Researcher: The target is the crossover junction endodeoxyribonuclease RuvC from Prevotella, possibly just one domain of it. Its site is mostly helical, and the design is a 66-residue minibinder.

Target sequence: MKVLGIDPGKGGGLAVIDSESHEVIDVTAMPETLADISDFVERHKDAQCAYIEIVHSMPKQGVSSTFTFGQFYGYVQMAVACHKIRCIDVLPSKWQTALSVKSKKDESYTQHKTRLKGKAQQLFPKTKVTLKNADALLIAEYGRMKENGSL

Starting binder: DREIERAERALRRAGVSEELVRATADYARRNPEKSPAEIFAIAEGIALMHARGASEDGMLEWLRRH

A model of the two together, with the target as the first chain:
């Protein structure tokens, strides 16, 4: 079973894992254009499901960073939807808790991102994990656990 | 509402079906916590998938379910 993990936004990424072999089928930093996003999803349109990160969305939020996240969320969601791939929203707190990677007391944002990269690299030792693609890989791993009944 | 009408006009200009225009408007009405920018991003995504020749039924199903 193929599981897509989606970390929306310019600094995010797209990942596809095989839930049975536990191998990475494909991964990329989030493409800058819808055409490239659409091409990635189309190459993996046989995926059984997708897990896409959401943030708490209050209308008063989000001028620059929330706007960019929402923009890519809309793009990726429609690229996935047009192939009838089942797509599940997931909060960062949910997948981070499930993988035991929530931020620690006194941990900086950068330290936390490095630890997330390390966790993804541990889970997927054959893949070149980067700061951009790590969260997408972890979201896909969360999706694998959810789909296998481990959560 | 003006934001919904703007999204509807953009979708019609893109040539999507009236069914998909309506489904998008209905989605926006069911999700009032979504910002206008988020709604317009969905509409923009629909228009671009349509321009790339994608079928509408997957997007319709998603909009109706959410």
């Amino acid at each position: 079973m193929k599981v897509l993990g989606i970390d929306p936004g310019k600094g995010g990424g797209l990942a596809v894992i095989d839930s049975e072999s536990h191998e990475v089928i494909d991964v990329t930093a989030m493409p800058e254009t819808l055409a490239d996003i659409s091409d990635f999803v189309e190459r993996h349109k046989d995926a059984q499901c997708a897990y896409i990160e959401i943030v708490h969305s209050m209308p008063k939020q989000g001028v620059s960073s929330t706007f960019t996240f929402g923009q890519f969320y809309g793009y990726v969601q429609m690229a996935v939807a047009c192939h009838k791939i089942r797509c599940i929203d997931v909060l960062p707190s949910k997948w981070q808790t499930a993988l035991s990677v929530k931020s620690k007391k006194d941990e900086s944002y950068t330290q936390h991102k490095t630890r997330l990269k390390g966790k993804a690299q541990q889970l997927f030792p054959k893949t070149k994990v980067t700061l951009k693609n790590a969260d997408a890989l972890l979201i896909a791993e969360y999706g694998r656990m959810k789909e296998n009944g481990s959560l | 509402d003006r934001e919904i009408e703007r999204a509807e006009r953009a979708l019609r200009r893109a040539g999507v079906s009236e069914e998909l225009v309506r489904a998008t408007a209905d989605y926006a009405r069911r999700n009032p916590e979504k910002s206008p920018a988020e709604i317009f991003a969905i509409a923009e995504g629909i228009a671009l998938m349509h321009a790339r020749g994608a079928s509408e039924d997957g997007m319709l199903e998603w909009l109706r379910r959410h």

Modeller: Every structure here is a prediction, and each verdict on binding is computed from those models rather than measured. We compare each mutant with the template, meaning the best design so far.

Researcher: In the binder's third helix, I46 rests against target M78. What does I46Y do?

Modeller: The mutant is predicted to bind much more weakly. It has no reliable placement on the target, so I can only infer that a bulky ring with a polar tip fits poorly beside that methionine.

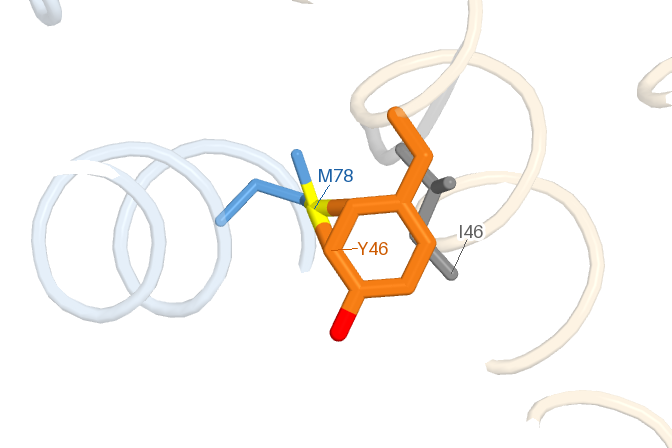
Binder mutation I46Y beside target M78, with the old side chain gray, the new one orange and target residues blue. Throughout, dashed lines are the polar contacts of just the one model drawn; the text counts only contacts that most of the models share.

Researcher: In the same helix, R52 touches target A35, hydrogen-bonds to S38 and forms a salt bridge with D39. What about R52D?

Modeller: Much weaker binding is predicted, and the model finds no convincing arrangement of the complex. Aspartate would put a negative charge near the target's acidic D39, so repulsion is a likely cause.

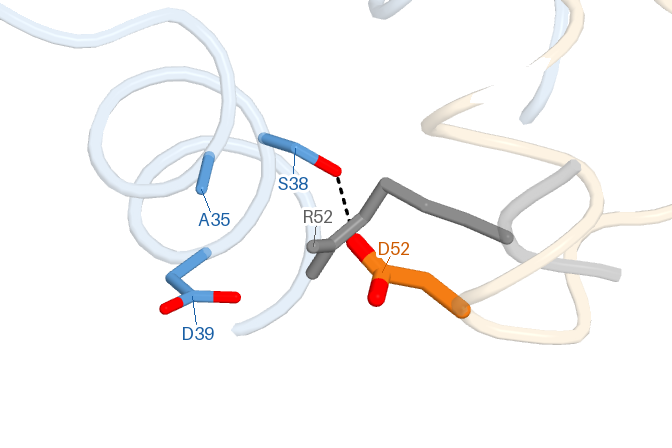
Binder mutation R52D with target A35, S38 and D39.

Researcher: And if R52L replaces that same arginine with a neutral side chain?

Modeller: It is predicted to bind about as tightly as the template, which keeps its arginine. Leucine only grazes target S38. The salt bridge thus seems dispensable here, suggesting that aspartate's problem lies in what it introduces.

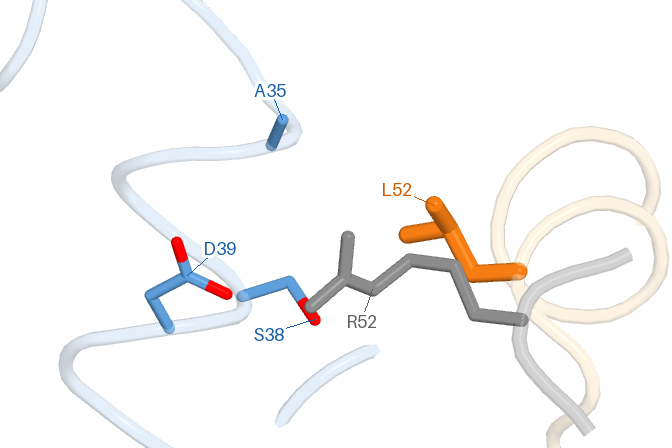
Binder mutation R52L with target A35, S38 and D39.

Researcher: M59, in the binder's fourth helix, lies against target M78, A81 and C82. How does M59S fare?

Modeller: This mutant is predicted to bind far more weakly, with no trustworthy bound structure to inspect. Small, polar serine probably cannot cover the hydrophobic patch that methionine reaches.

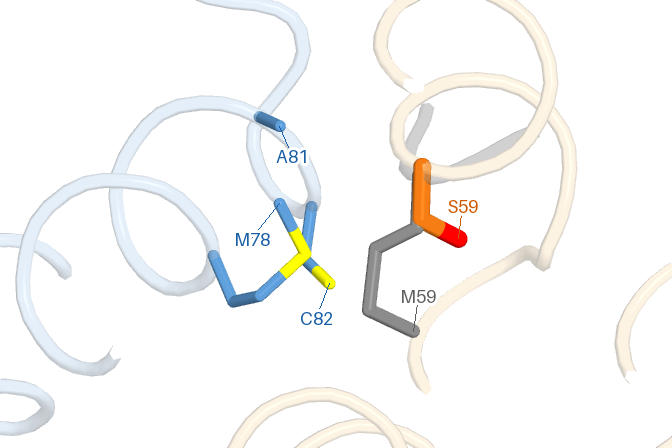
Binder mutation M59S with target M78, A81 and C82.

Researcher: Back in the binder's third helix, A41 touches target Q71. What happens with A41G?

Modeller: It is predicted to bind much more tightly and becomes the template. The glycine makes a backbone-to-backbone hydrogen bond with target Y75. Elsewhere, binder R52 gains a salt bridge with target E42, while binder M49 loses contact with target M78. Glycine usually costs a helix some stability, but removing the methyl group may let this one settle better against the target.

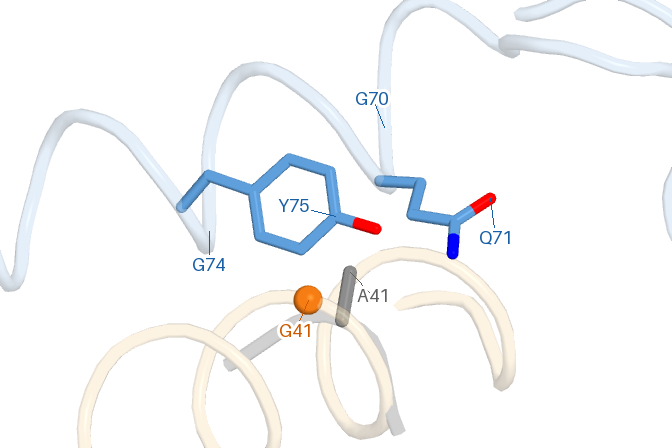
Binder mutation A41G with target G70, Q71, G74 and Y75.

Researcher: Further along that helix, M49 now contacts target S38, A79 and C82. What does M49N give?

Modeller: Predicted binding is essentially unchanged, so methionine stays. Asparagine still touches target C82 and hydrogen-bonds to target S38, which may make up for the lost hydrophobic packing.

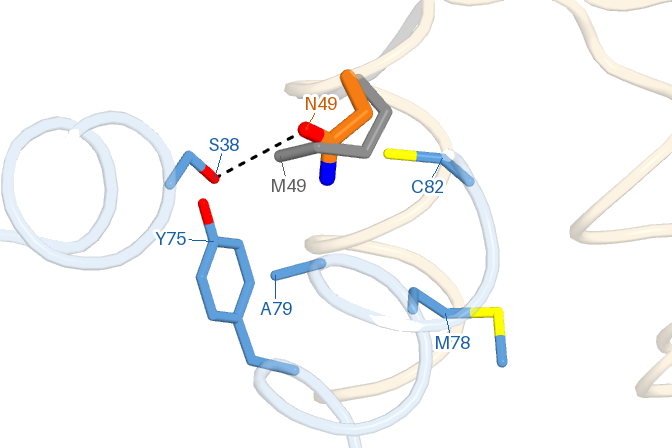
Binder mutation M49N with target S38, A79 and C82.

Researcher: Its neighbour, binder L48, leans on target L34. How about L48F?

Modeller: The mutant is predicted to bind more tightly, so the template now carries A41G and L48F. Phenylalanine reaches both L34 and A35 of the target, and that broader coverage plausibly helps. Binder K34, in a loop, also gains a hydrogen bond to target Y73 and a salt bridge with target D89. Some other contacts disappear, including the bridge from binder R52 to target E42.

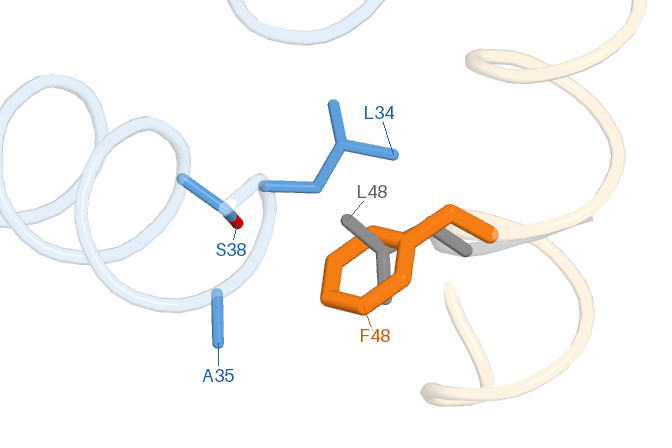
Binder mutation L48F with target L34, A35 and S38.

Researcher: Binder M49 still touches target S38, A79 and C82. What does M49N do on this template?

Modeller: Here it is predicted to bind more weakly. Asparagine touches target C82 but makes no hydrogen bond to S38, and binder K34 loses its links to target Y73 and D89. Binder F48 now lies against target S38, perhaps denying asparagine its compensating bond. The same mutation can fare differently once a neighbour changes.

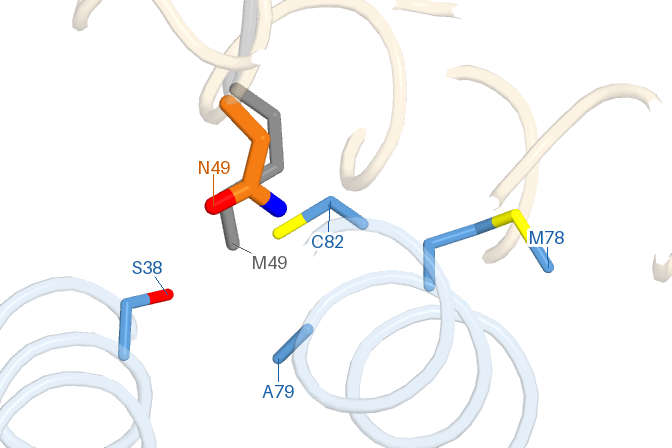
Binder mutation M49N with target S38, M78, A79 and C82.

Researcher: W62, in the binder's fourth helix, covers target Q77, M78 and A81. What is the prediction for W62F?

Modeller: The mutant is expected to bind more weakly. Phenylalanine meets the same residues, though its smaller ring probably covers them less fully. Binder K34 also loses both its partners, and binder E38 loses contact with target G70, so the cost may not be purely local.

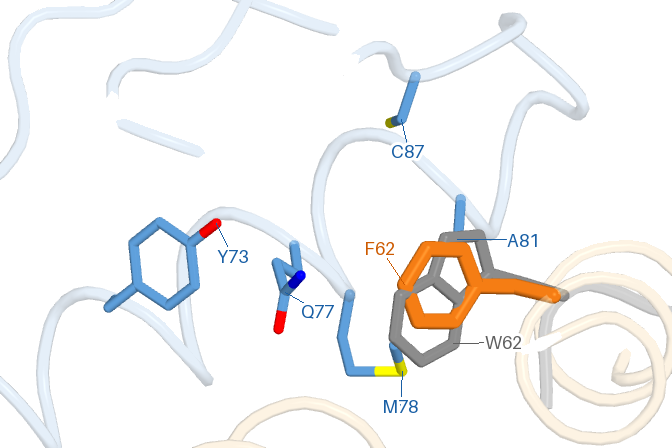
Binder mutation W62F with target Q77, M78 and A81.

Researcher: Binder F48 sits on target L34 and A35. What if F48Y adds a hydroxyl?

Modeller: That mutant is predicted to bind more weakly. Tyrosine keeps both contacts, while binder M49 leaves target S38 and binder R52 regains its bridge to target E42. These changes offer no clear explanation, though the hydroxyl may be poorly accommodated on a nonpolar patch.

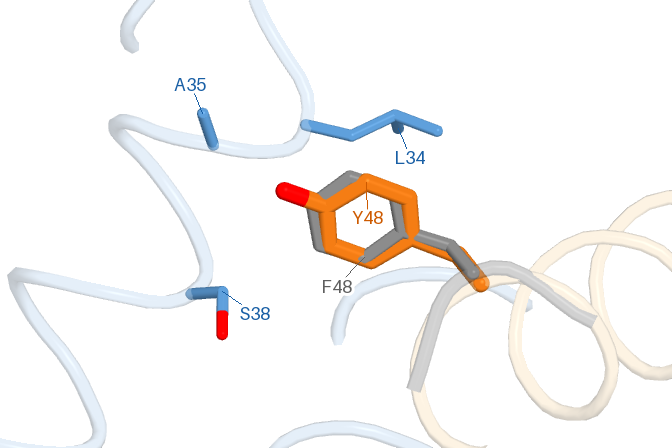
Binder mutation F48Y with target L34, A35 and S38.

Researcher: F40, in the binder's third helix, has no consistent contact with the target. What does F40Q do?

Modeller: Weaker binding is predicted. Glutamine merely brushes target F67 and Q71, and binder K34 parts from target Y73 and D89. The phenylalanine may support the binder's own structure, but the interface contacts cannot establish that.

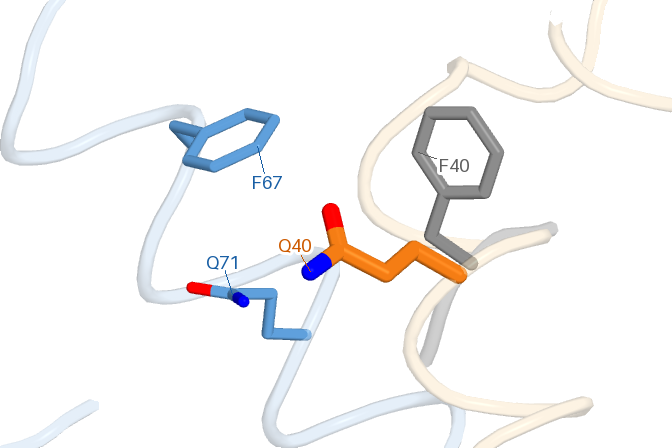
Binder mutation F40Q with target F67 and Q71.

Researcher: Binder R52 now hydrogen-bonds to the target's A35 backbone and to S38, and pairs with D39. What about R52E?

Modeller: It is predicted to bind much more weakly. Glutamate keeps a hydrogen bond to target S38 but brings its negative charge close to target D39. Both acidic replacements fare badly, while leucine is tolerated on the starting design, which points to repulsion as the main cause.

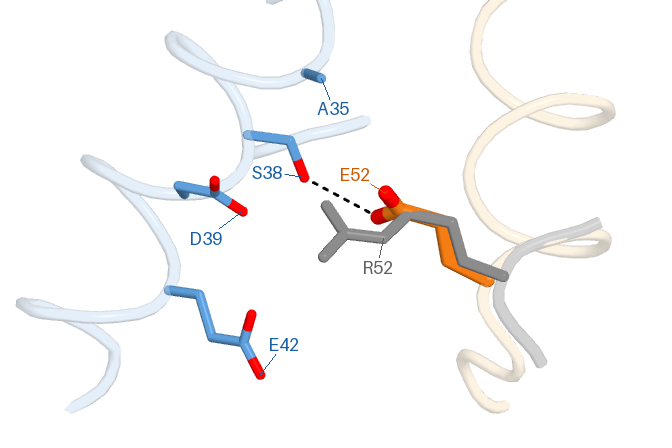
Binder mutation R52E with target A35, S38, D39 and E42.

Researcher: I42, also in the binder's third helix, presses on target M78. How does I42V compare?

Modeller: The valine mutant is predicted to bind more weakly, although it retains target M78 and also touches G74. The shorter side chain may fill the space less snugly, and binder K34 again loses its polar contacts. Touching more residues need not mean a better fit.

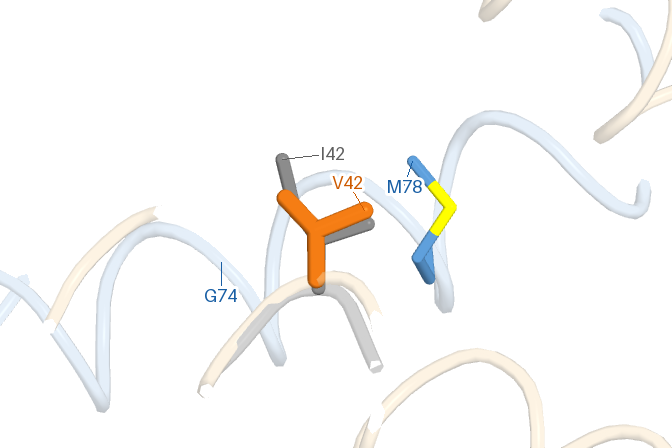
Binder mutation I42V with target G74 and M78.

Researcher: In the current template, binder G41 only skims target Q71, G74 and Y75. What happens with G41F?

Modeller: Predicted binding is far weaker. The ring contacts target F67, G70 and Q71, while binder A37 loses its hold on the first two. Bulk here probably pushes the helix out of its seat, which also fits glycine's advantage over alanine.

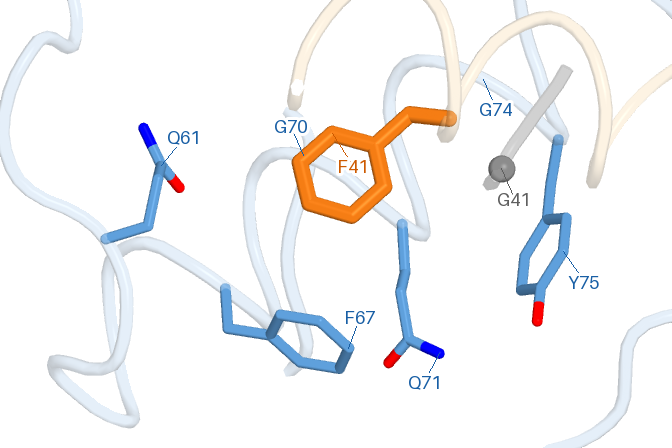
Binder mutation G41F with target F67, G70, Q71, G74 and Y75.

Researcher: One helical turn along, binder E44 lies against target Y75 and hydrogen-bonds to it. And E44W?

Modeller: This mutant is predicted to bind more weakly. Tryptophan still touches the tyrosine, but the hydrogen bond is gone. A larger surface apparently does not replace glutamate's ability to accept that bond.

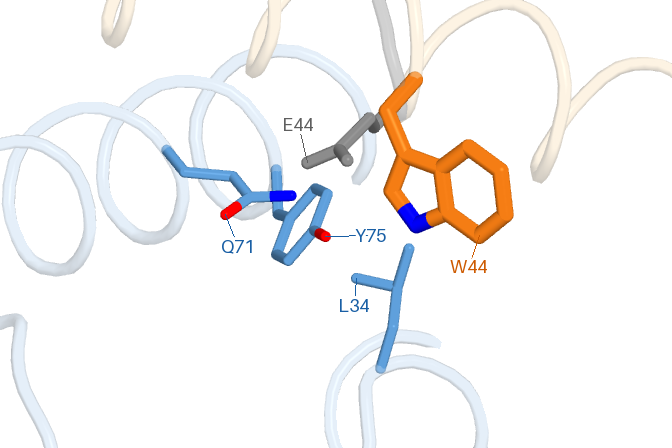
Binder mutation E44W with target L34, Q71 and Y75.

Researcher: A54, in the loop between the binder's third and fourth helices, makes only glancing contact with target C82. What does A54L do?

Modeller: It is predicted to bind more weakly. Leucine makes fuller contact with target C82, but binder K34 loses target Y73 and D89. The extra bulk may shift the binder enough to disturb distant interactions.

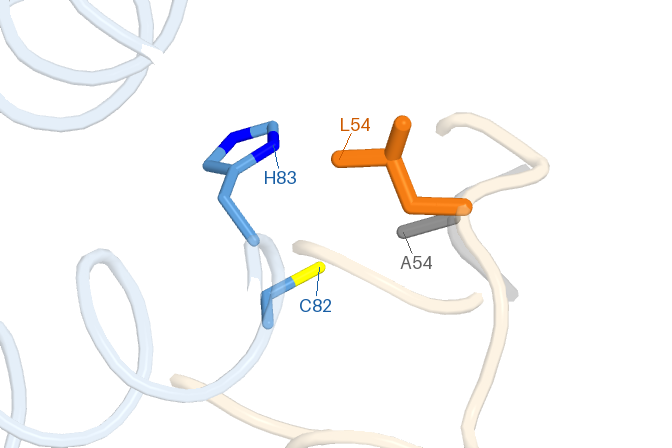
Binder mutation A54L with target C82 and H83.

Researcher: E38, early in the binder's third helix, touches target M58, G70 and Y73. How does E38M fare?

Modeller: It is predicted to bind about equally well, so the template is unchanged. Methionine contacts target I54, F69, G70 and Y73. Binder K34 trades its hydrogen bond for packing against target I54 and Y73, and the gains and losses may simply cancel.

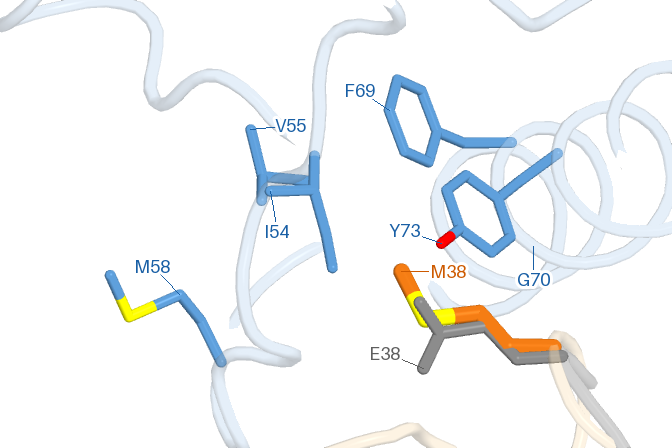
Binder mutation E38M with target I54, M58, F69, G70 and Y73.

Researcher: G58, in the binder's fourth helix, lightly touches target A81 and K84. What about G58I?

Modeller: The mutant is predicted to bind much more weakly. Isoleucine lies against target C82 and K84, and binder F48 replaces binder M49 against target S38. The contacts alone do not explain so large a loss, though a branched side chain may crowd a spot suited to glycine.

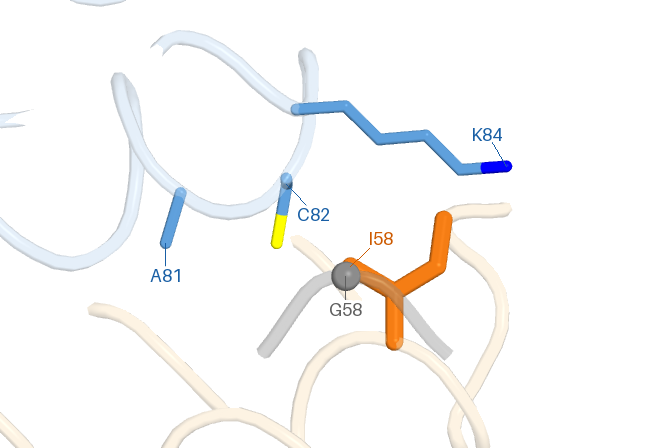
Binder mutation G58I with target A81, C82 and K84.

Researcher: Which design is best overall?

Modeller: The template carrying A41G and L48F. It is predicted to bind much more tightly than the starting design, and its interface is modelled with confidence.

Final binder: DREIERAERALRRAGVSEELVRATADYARRNPEKSPAEIFGIAEGIAFMHARGASEDGMLEWLRRH

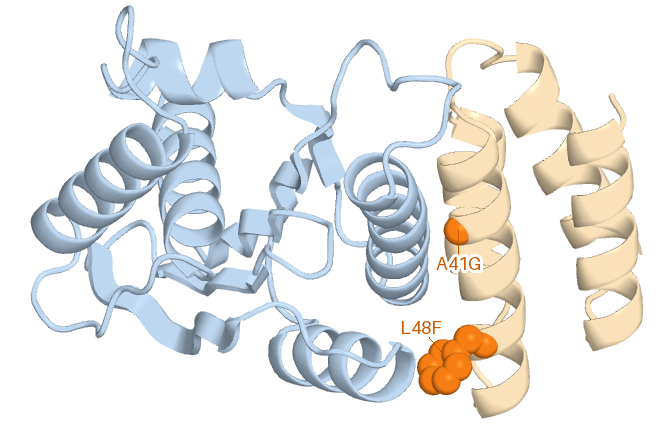
The whole final complex, with the target pale blue, the binder pale orange and the side chains that differ from the start as orange spheres.

Researcher: So what does this target want from a binder?

Modeller: The predictions favor a closely seated helix, with glycine at binder position 41 facing target Q71, G74 and Y75, and phenylalanine at binder position 48 over target L34 and A35. They also favor hydrophobic cover for the target's M78, A79, A81 and C82, supplied by binder I42, I46, M49, M59 and W62.

Among the binder's polar positions, 44 appears to need a hydrogen-bond acceptor such as glutamate for target Y75. Arginine suits binder position 52, although leucine is tolerated on the starting design, and binder position 38 accepts glutamate or methionine.

The models argue against negative charge at binder position 52, near target D39, and against added bulk at binder positions 41, 46, 54 and 58. They also disfavor shrinking the binder's hydrophobic contact residues, adding a hydroxyl to its F48, or swapping its F40 for glutamine, even though that residue has no steady contact with the target.